Designing a minibinder for a gamma-glutamylcyclotransferase family protein

The target is a gamma-glutamylcyclotransferase family protein from Chitinibacteraceae. Its site is formed by loops, helical segments and a strand, and mixes aromatic, aliphatic, polar and charged side chains.

Target sequence: MSELVFVYGTLKQGCSNHHWMDKAPCLGSASTVAHYALYTIQYPFLYDGQALYPVEGEVYRVSMAGLHKLDILEAHPDDYCRRQIPVRLSDGAVVQAWTYFHPQPTGVLLERGVFEEVRR

The starting minibinder, 70 residues long: NKILEKLASILKKIVAILEKIIDALKKLKSSTSSSKNLKKVSDALESAQLAYDKTDRAEIRLSYAIRQAQ

Modelled complex:
């Protein structure tokens, strides 16, 4: 069995934690259908208490074991909490994908739903 | 708030140590030819990367909270 996961932060291709995706197939870029808020310090917090903008990211097909590894990384449900949300792929198709939210974001509120990691 | 600042400093040191351990494990992984030893090294690398991320996130949040209390 497999699941779809929407990633918007450091799990994205080219970002520092992408290796946790463990070569899972990428379905491409996507945006959330609903509007949320992104906060950041050096990694982002997706917050559904403010409906500001769609959030941009990528969708991956992960195994159940892959999803479990992501839950450990995000400390679900004690830190980040995942739920399925509709996301729109670049071809316009809407899919349900697991997405990690944080109930108590910290840091600076982004003006757009795009997280860009500062790499060294 | 000297206690919190000392804790943040300790977390920064642990992060630095974990970075060195990760670098060493990556080098060992690249030089390992046995499939059994490769799995052991890969598991150790994954564990070190998880510890690094958790410690780094804790330090980042603590340091931010200290600055906001100023």

All structures and binding outcomes here come from computation, and none from experiment. Each candidate is made from the reference, the best design so far, and compared with it; changes carry forward only when the candidate becomes the reference. Every changed residue lies on the binder's second helix.

1. What does p.Glu46Leu do, given that binder Glu46 touches target Trp20 and forms a salt bridge with target Lys69? The candidate ranks about the same, so the reference stays. Leu46 keeps the Trp20 contact and gives up Lys69, suggesting that this salt bridge is dispensable.

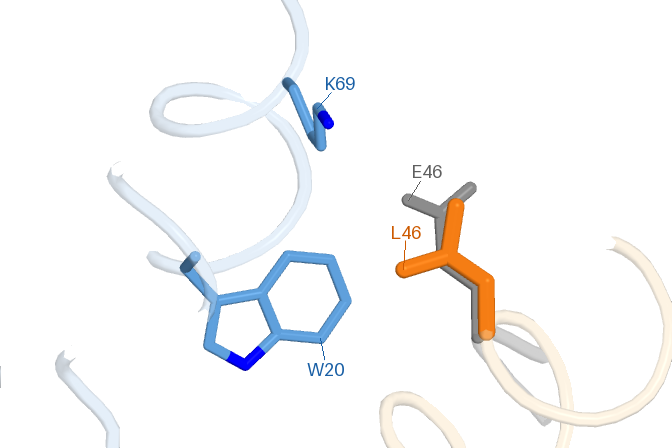
The p.Glu46Leu change beside target Trp20 and Lys69, with the old side chain gray, the new one orange and target residues blue. In every panel, a dashed line is a polar contact in that particular model; the text counts only contacts that most of the models share.

2. Binder Tyr64 rests against target loop residues Ile41 and Gly107. How does p.Tyr64Ile fare? Predicted binding is far weaker. The binder cannot be placed reliably, so its new contacts are unknown, but a short, branched isoleucine may fail to span the surface that the ring covers.

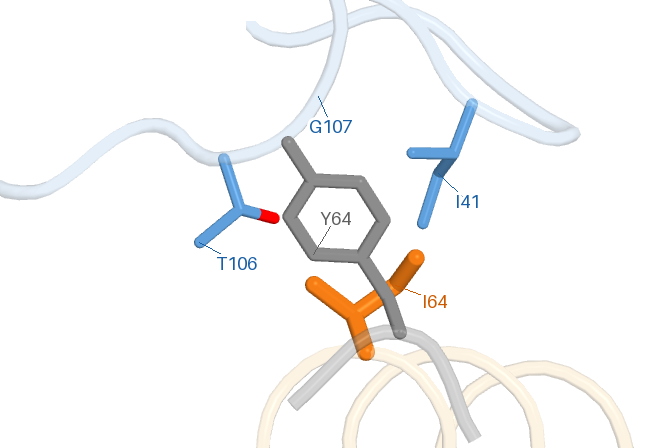
The p.Tyr64Ile change near target Ile41, Thr106 and Gly107.

3. What follows from p.Glu46Gln + p.Leu50Gln, when binder Glu46 meets target Trp20 and Lys69, and binder Leu50 sits against target Trp20, Ile72 and Leu73? The pair ranks far worse, with no dependable bound arrangement. A polar amide probably suits that hydrophobic patch poorly, although this candidate cannot separate the two changes.

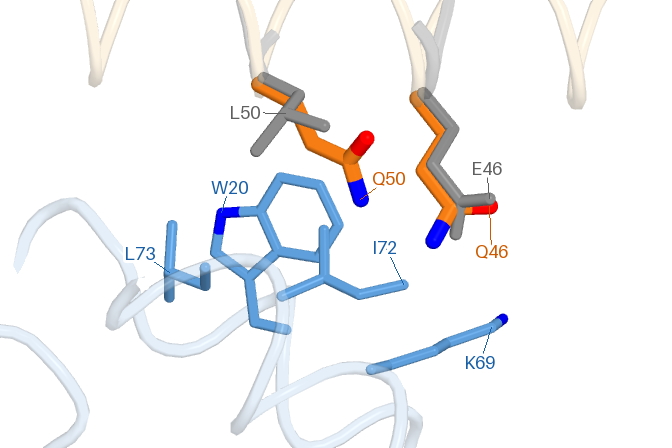
The p.Glu46Gln + p.Leu50Gln changes overlaid on the reference pose, with target Trp20, Lys69, Ile72 and Leu73.

4. What about p.Leu50Gln alone, at the same patch of target Trp20, Ile72 and Leu73? It is expected to hurt greatly, and the binder's placement is again uncertain. This change is thus enough for a large loss, likely because it would bury an amide without hydrogen-bond partners.

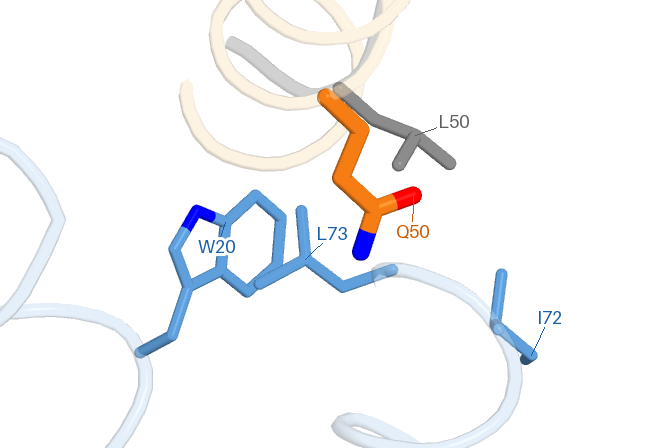
The p.Leu50Gln change overlaid on the reference pose, with target Trp20, Ile72 and Leu73.

5. Binder Arg57 lies against target Tyr43 and forms a salt bridge with target Glu74. What is the effect of p.Arg57Thr? The candidate ranks far worse. No trustworthy complex emerges, but threonine presumably lacks the reach and charge to serve those partners.

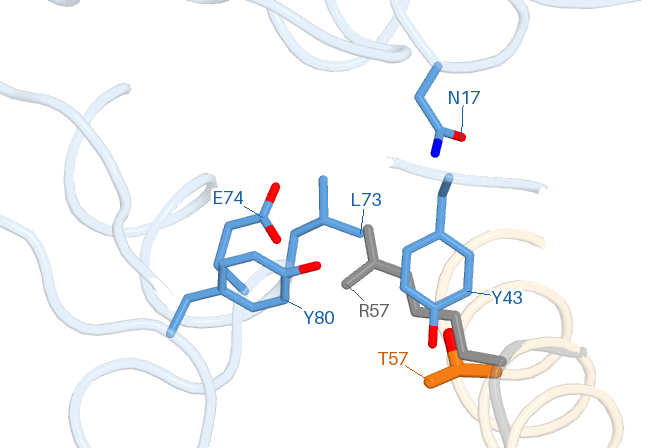
The p.Arg57Thr change overlaid on the reference pose, with target Tyr43, Glu74 and Tyr80.

6. How does p.Gln49Glu + p.Leu50Ile compare, where binder Gln49 touches target His19 and binder Leu50 touches target Trp20, Ile72 and Leu73? Predicted binding is essentially unchanged, and neither change is kept. Glu49 meets Trp20 instead of His19, while Ile50 retains Trp20 and Ile72 but loses Leu73. Isoleucine seems to preserve enough hydrophobic contact, at least in this pairing.

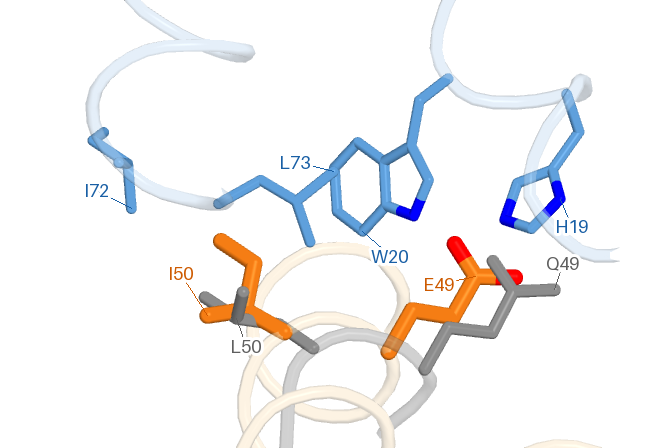
The p.Gln49Glu + p.Leu50Ile changes beside target His19, Trp20, Ile72 and Leu73.

7. Binder Glu46 leans on target Trp20 and pairs with target Lys69. Does p.Glu46Met make a difference? The ranking stays about level. Met46 touches only Trp20, and binder Tyr64 picks up target Thr106. As with leucine, a nonpolar contact with Trp20 appears adequate here.

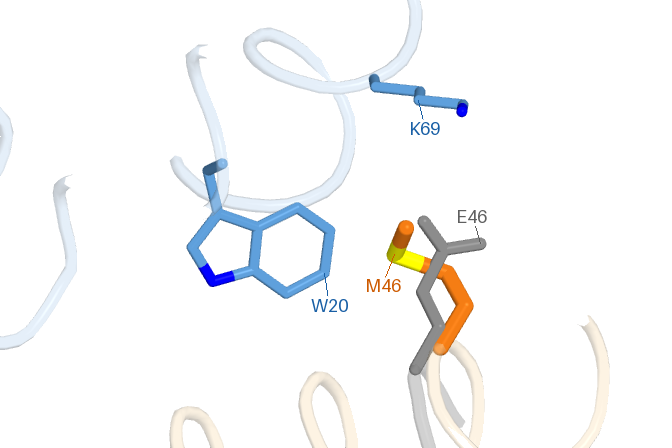
The p.Glu46Met change beside target Trp20 and Lys69.

8. Binder Lys54 touches target Leu73 and hydrogen-bonds to the target backbone at Ile72 and Leu73. What comes of p.Lys54Leu? Predicted binding holds roughly steady. Leu54 only grazes Leu73, so the lysine's hydrogen bonds seem inessential. Other shifts may compensate: binder Asp53 moves its hydrogen bond from target Asn17 to Trp20, the backbone of binder Arg57 bonds to target Tyr43, and binder Tyr64 reaches target Thr106.

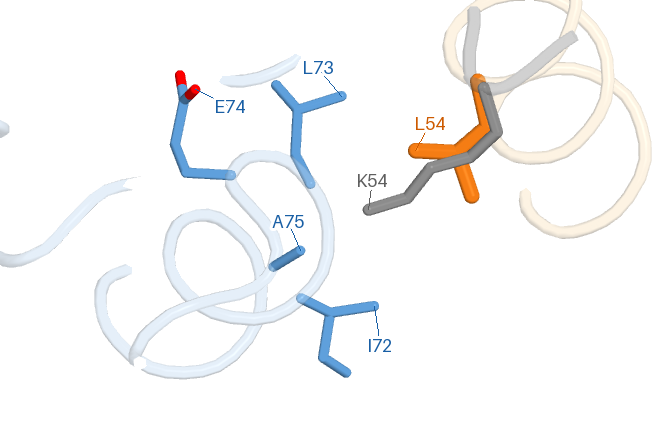
The p.Lys54Leu change near target Ile72, Leu73, Glu74 and Ala75.

9. What does p.Asp53Val do, given that binder Asp53 hydrogen-bonds to target Asn17 and touches target Leu73? Predicted binding is far stronger, and this candidate becomes the reference. Val53 keeps Leu73 without the hydrogen bond, and binder Tyr64 gains target Thr106. That added contact also appears in neutral candidates, so the likelier benefit is avoiding the cost of stripping water from a carboxylate beside a hydrophobic side chain.

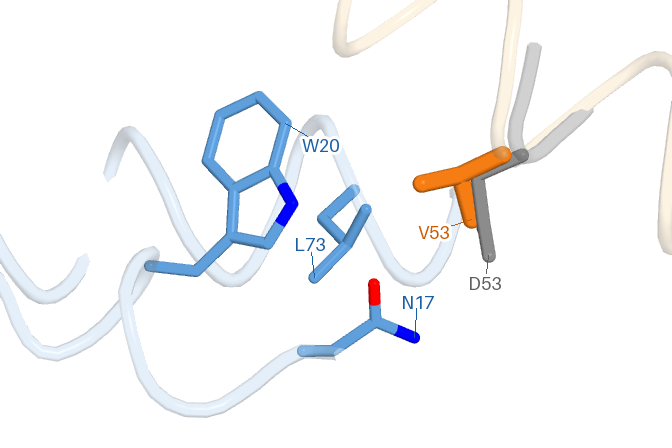
The p.Asp53Val change among target Asn17, Trp20 and Leu73.

10. Binder Leu50 covers target Trp20, Ile72 and Leu73, while binder Arg61 touches target Phe45, hydrogen-bonds to Tyr43 and forms a salt bridge with Asp79. Where does p.Leu50Ile + p.Arg61Gln rank? It ranks worse. Ile50 loses Leu73, and Gln61 touches target Phe45 and Thr106 without either polar link. Among other shifts, binder Asp56 bonds to target Tyr43. Since Ile50 is tolerated in candidate 6, the lost arginine is the likelier cause, though it is not isolated here.

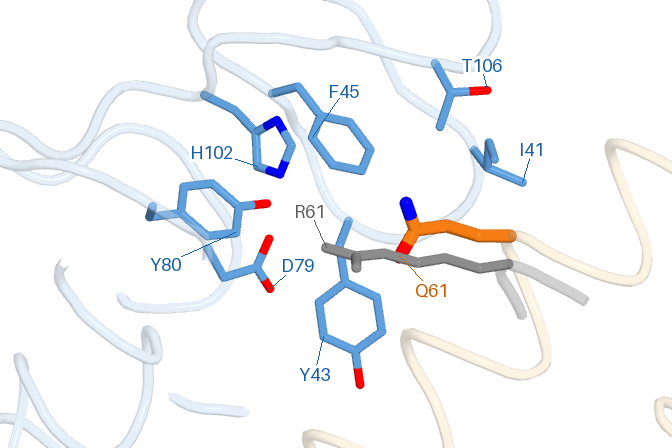
The p.Arg61Gln change near target Tyr43, Phe45, Asp79 and Thr106.

11. What happens with p.Leu50Lys, where the binder's leucine meets target Trp20, Ile72 and Leu73? The change is expected to hurt badly, and no reliable binding position is found. Lysine's charged tip is probably as ill-suited to this nonpolar patch as glutamine's amide.

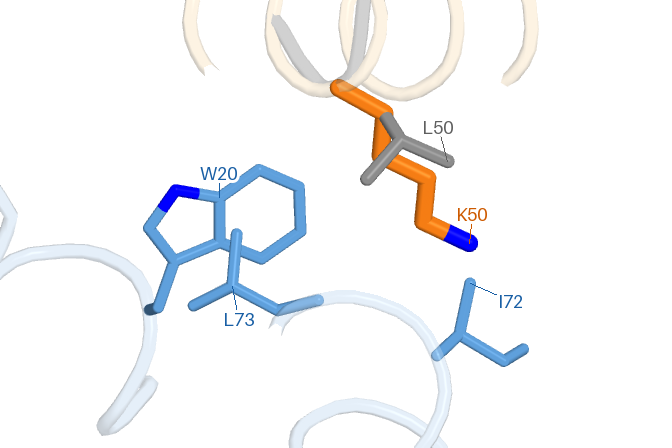
The p.Leu50Lys change overlaid on the reference pose, with target Trp20, Ile72 and Leu73.

12. Binder Arg57 contacts target Tyr43 and pairs with target Glu74. How does p.Arg57Tyr fare? Predicted binding is much weaker. Tyr57 still touches Tyr43 and adds hydrogen bonds to target Thr10 and Asn17, but the salt bridge is gone. Together with the threonine result, this suggests that neither bulk nor hydrogen bonding replaces a positive charge near Glu74.

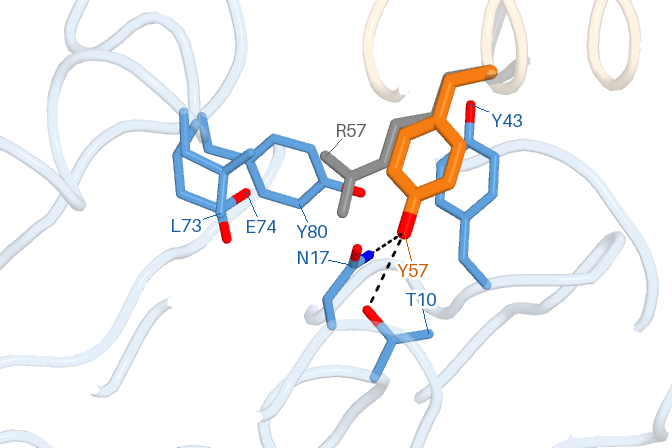
The p.Arg57Tyr change among target Thr10, Asn17, Tyr43 and Glu74.

13. What results from p.Val53Asp + p.Arg61Tyr, with binder Val53 against target Leu73 and binder Arg61 engaging target Tyr43, Phe45 and Asp79? This candidate ranks far worse. Asp53 hydrogen-bonds to target Trp20, and Tyr61 touches target Ile41, Phe45 and Thr106 but loses the links to Tyr43 and Asp79. Restoring the aspartate and removing the salt bridge probably both contribute, in unknown shares.

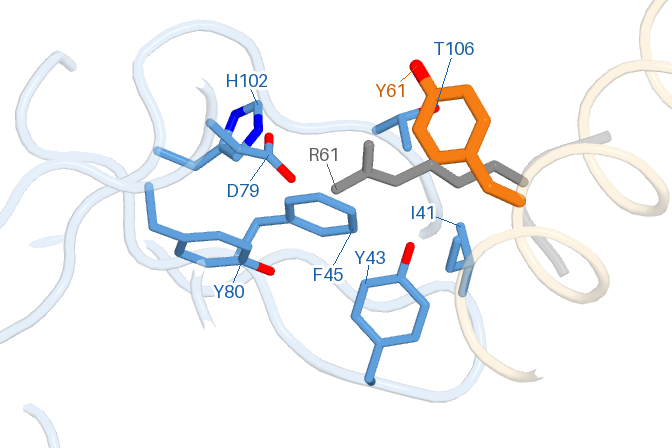
The p.Arg61Tyr change near target Ile41, Phe45, Asp79 and Thr106.

14. Binder Arg61 meets target Tyr43, Phe45 and Asp79. What does p.Arg61Asn do on its own? It is expected to hurt. Asn61 keeps a hydrogen bond to Tyr43 but loses Phe45 and Asp79. Elsewhere, binder Tyr52 bonds to target Arg120 and binder Gln49 leaves target Trp20. Every replacement of Arg61 tried loses the salt bridge, which points to the value of its length and charge.

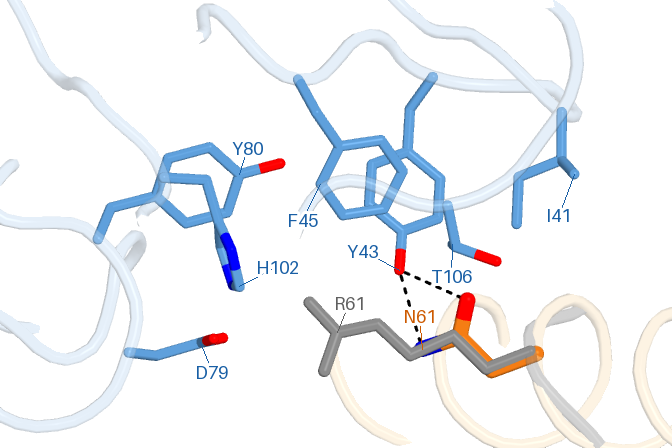
The p.Arg61Asn change near target Tyr43, Phe45 and Asp79.

15. In the reference, binder Gln49 touches target His19 and Trp20, and binder Lys54 bonds to the target backbone at Ile72 and Leu73. How does p.Gln49Thr + p.Lys54Phe compare? Predicted binding is weaker. Thr49 keeps only Trp20, Phe54 rests on Leu73 without hydrogen bonds, and binder Glu46 loses its packing against target Lys69. Threonine's modest helix preference or phenylalanine's bulk could be responsible, but the contacts do not settle it.

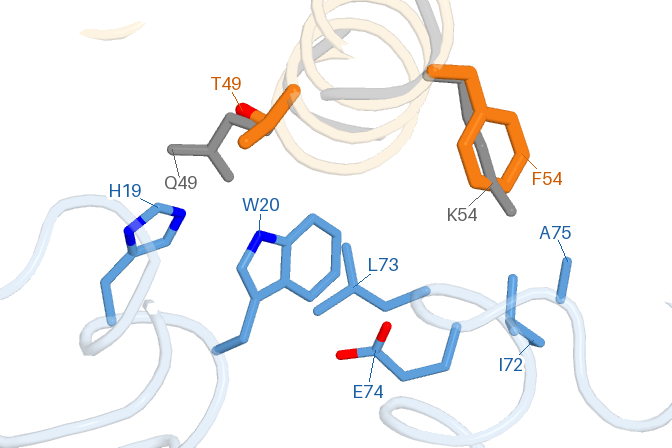
The p.Gln49Thr + p.Lys54Phe changes beside target His19, Trp20, Ile72 and Leu73.

16. Binder Lys54 bonds to the target backbone at Ile72 and Leu73, and binder Ile60 lies along target Ile41, Gln42 and Tyr43. What comes of p.Lys54Ile + p.Ile60Leu? The pair ranks better and becomes the reference. Ile54 just brushes Ile72 and Leu73, while Leu60 keeps the same partners. Binder Asp56 gains packing and a hydrogen bond with target Tyr43 as binder Arg61 loses its bond there. Binder Arg57 bonds to the backbone of target Leu73, and binder Glu46 loses packing against target Lys69. The helix may settle more favorably, but neither change can be credited alone.

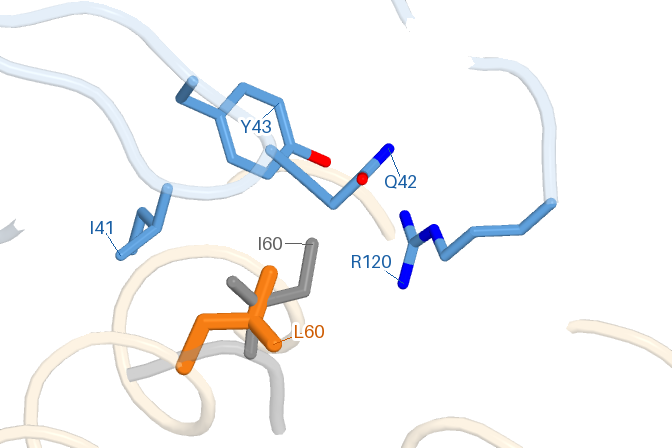
The p.Ile60Leu change beside target Ile41, Gln42, Tyr43 and Arg120.

The best design overall is candidate 16, which carries p.Asp53Val + p.Lys54Ile + p.Ile60Leu. It ranks far better than the start, and its interface is predicted with confidence.

Final sequence: NKILEKLASILKKIVAILEKIIDALKKLKSSTSSSKNLKKVSDALESAQLAYVITDRAELRLSYAIRQAQ

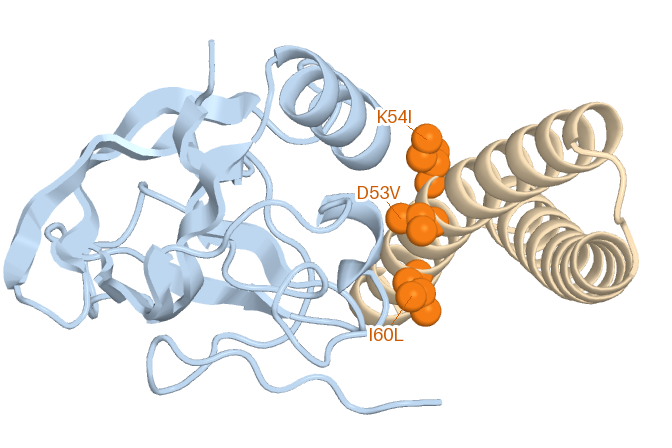
The whole final complex, with the target pale blue, the binder pale orange and side chains that differ from the start as orange spheres.

For this target, the predictions favor a helix with hydrophobic contacts on either side of two arginines. Facing target Trp20, Ile72 and Leu73, they favor aliphatic side chains: leucine at binder position 50, or perhaps isoleucine, and valine at 53. In the final model, binder Arg57 pairs with target Glu74 and Asp79 among the rings of Tyr43, Phe45 and Tyr80. Binder Arg61 also pairs with target Asp79 and hydrogen-bonds to His102, Thr106 and the backbone of Gln104.

Along the target's loops, binder Leu60 covers Ile41 through Tyr43, and the ring of binder Tyr64 spans Ile41, Thr106 and Gly107. Binder Asp56 links target Tyr43 and Arg120, though no candidate tests it. Binder positions 46 and 54 look more forgiving, as both accept leucine.

The predictions disfavor glutamine or lysine at binder position 50, aspartate at 53, replacing either arginine, shrinking Tyr64 to isoleucine, and combining Thr49 with Phe54.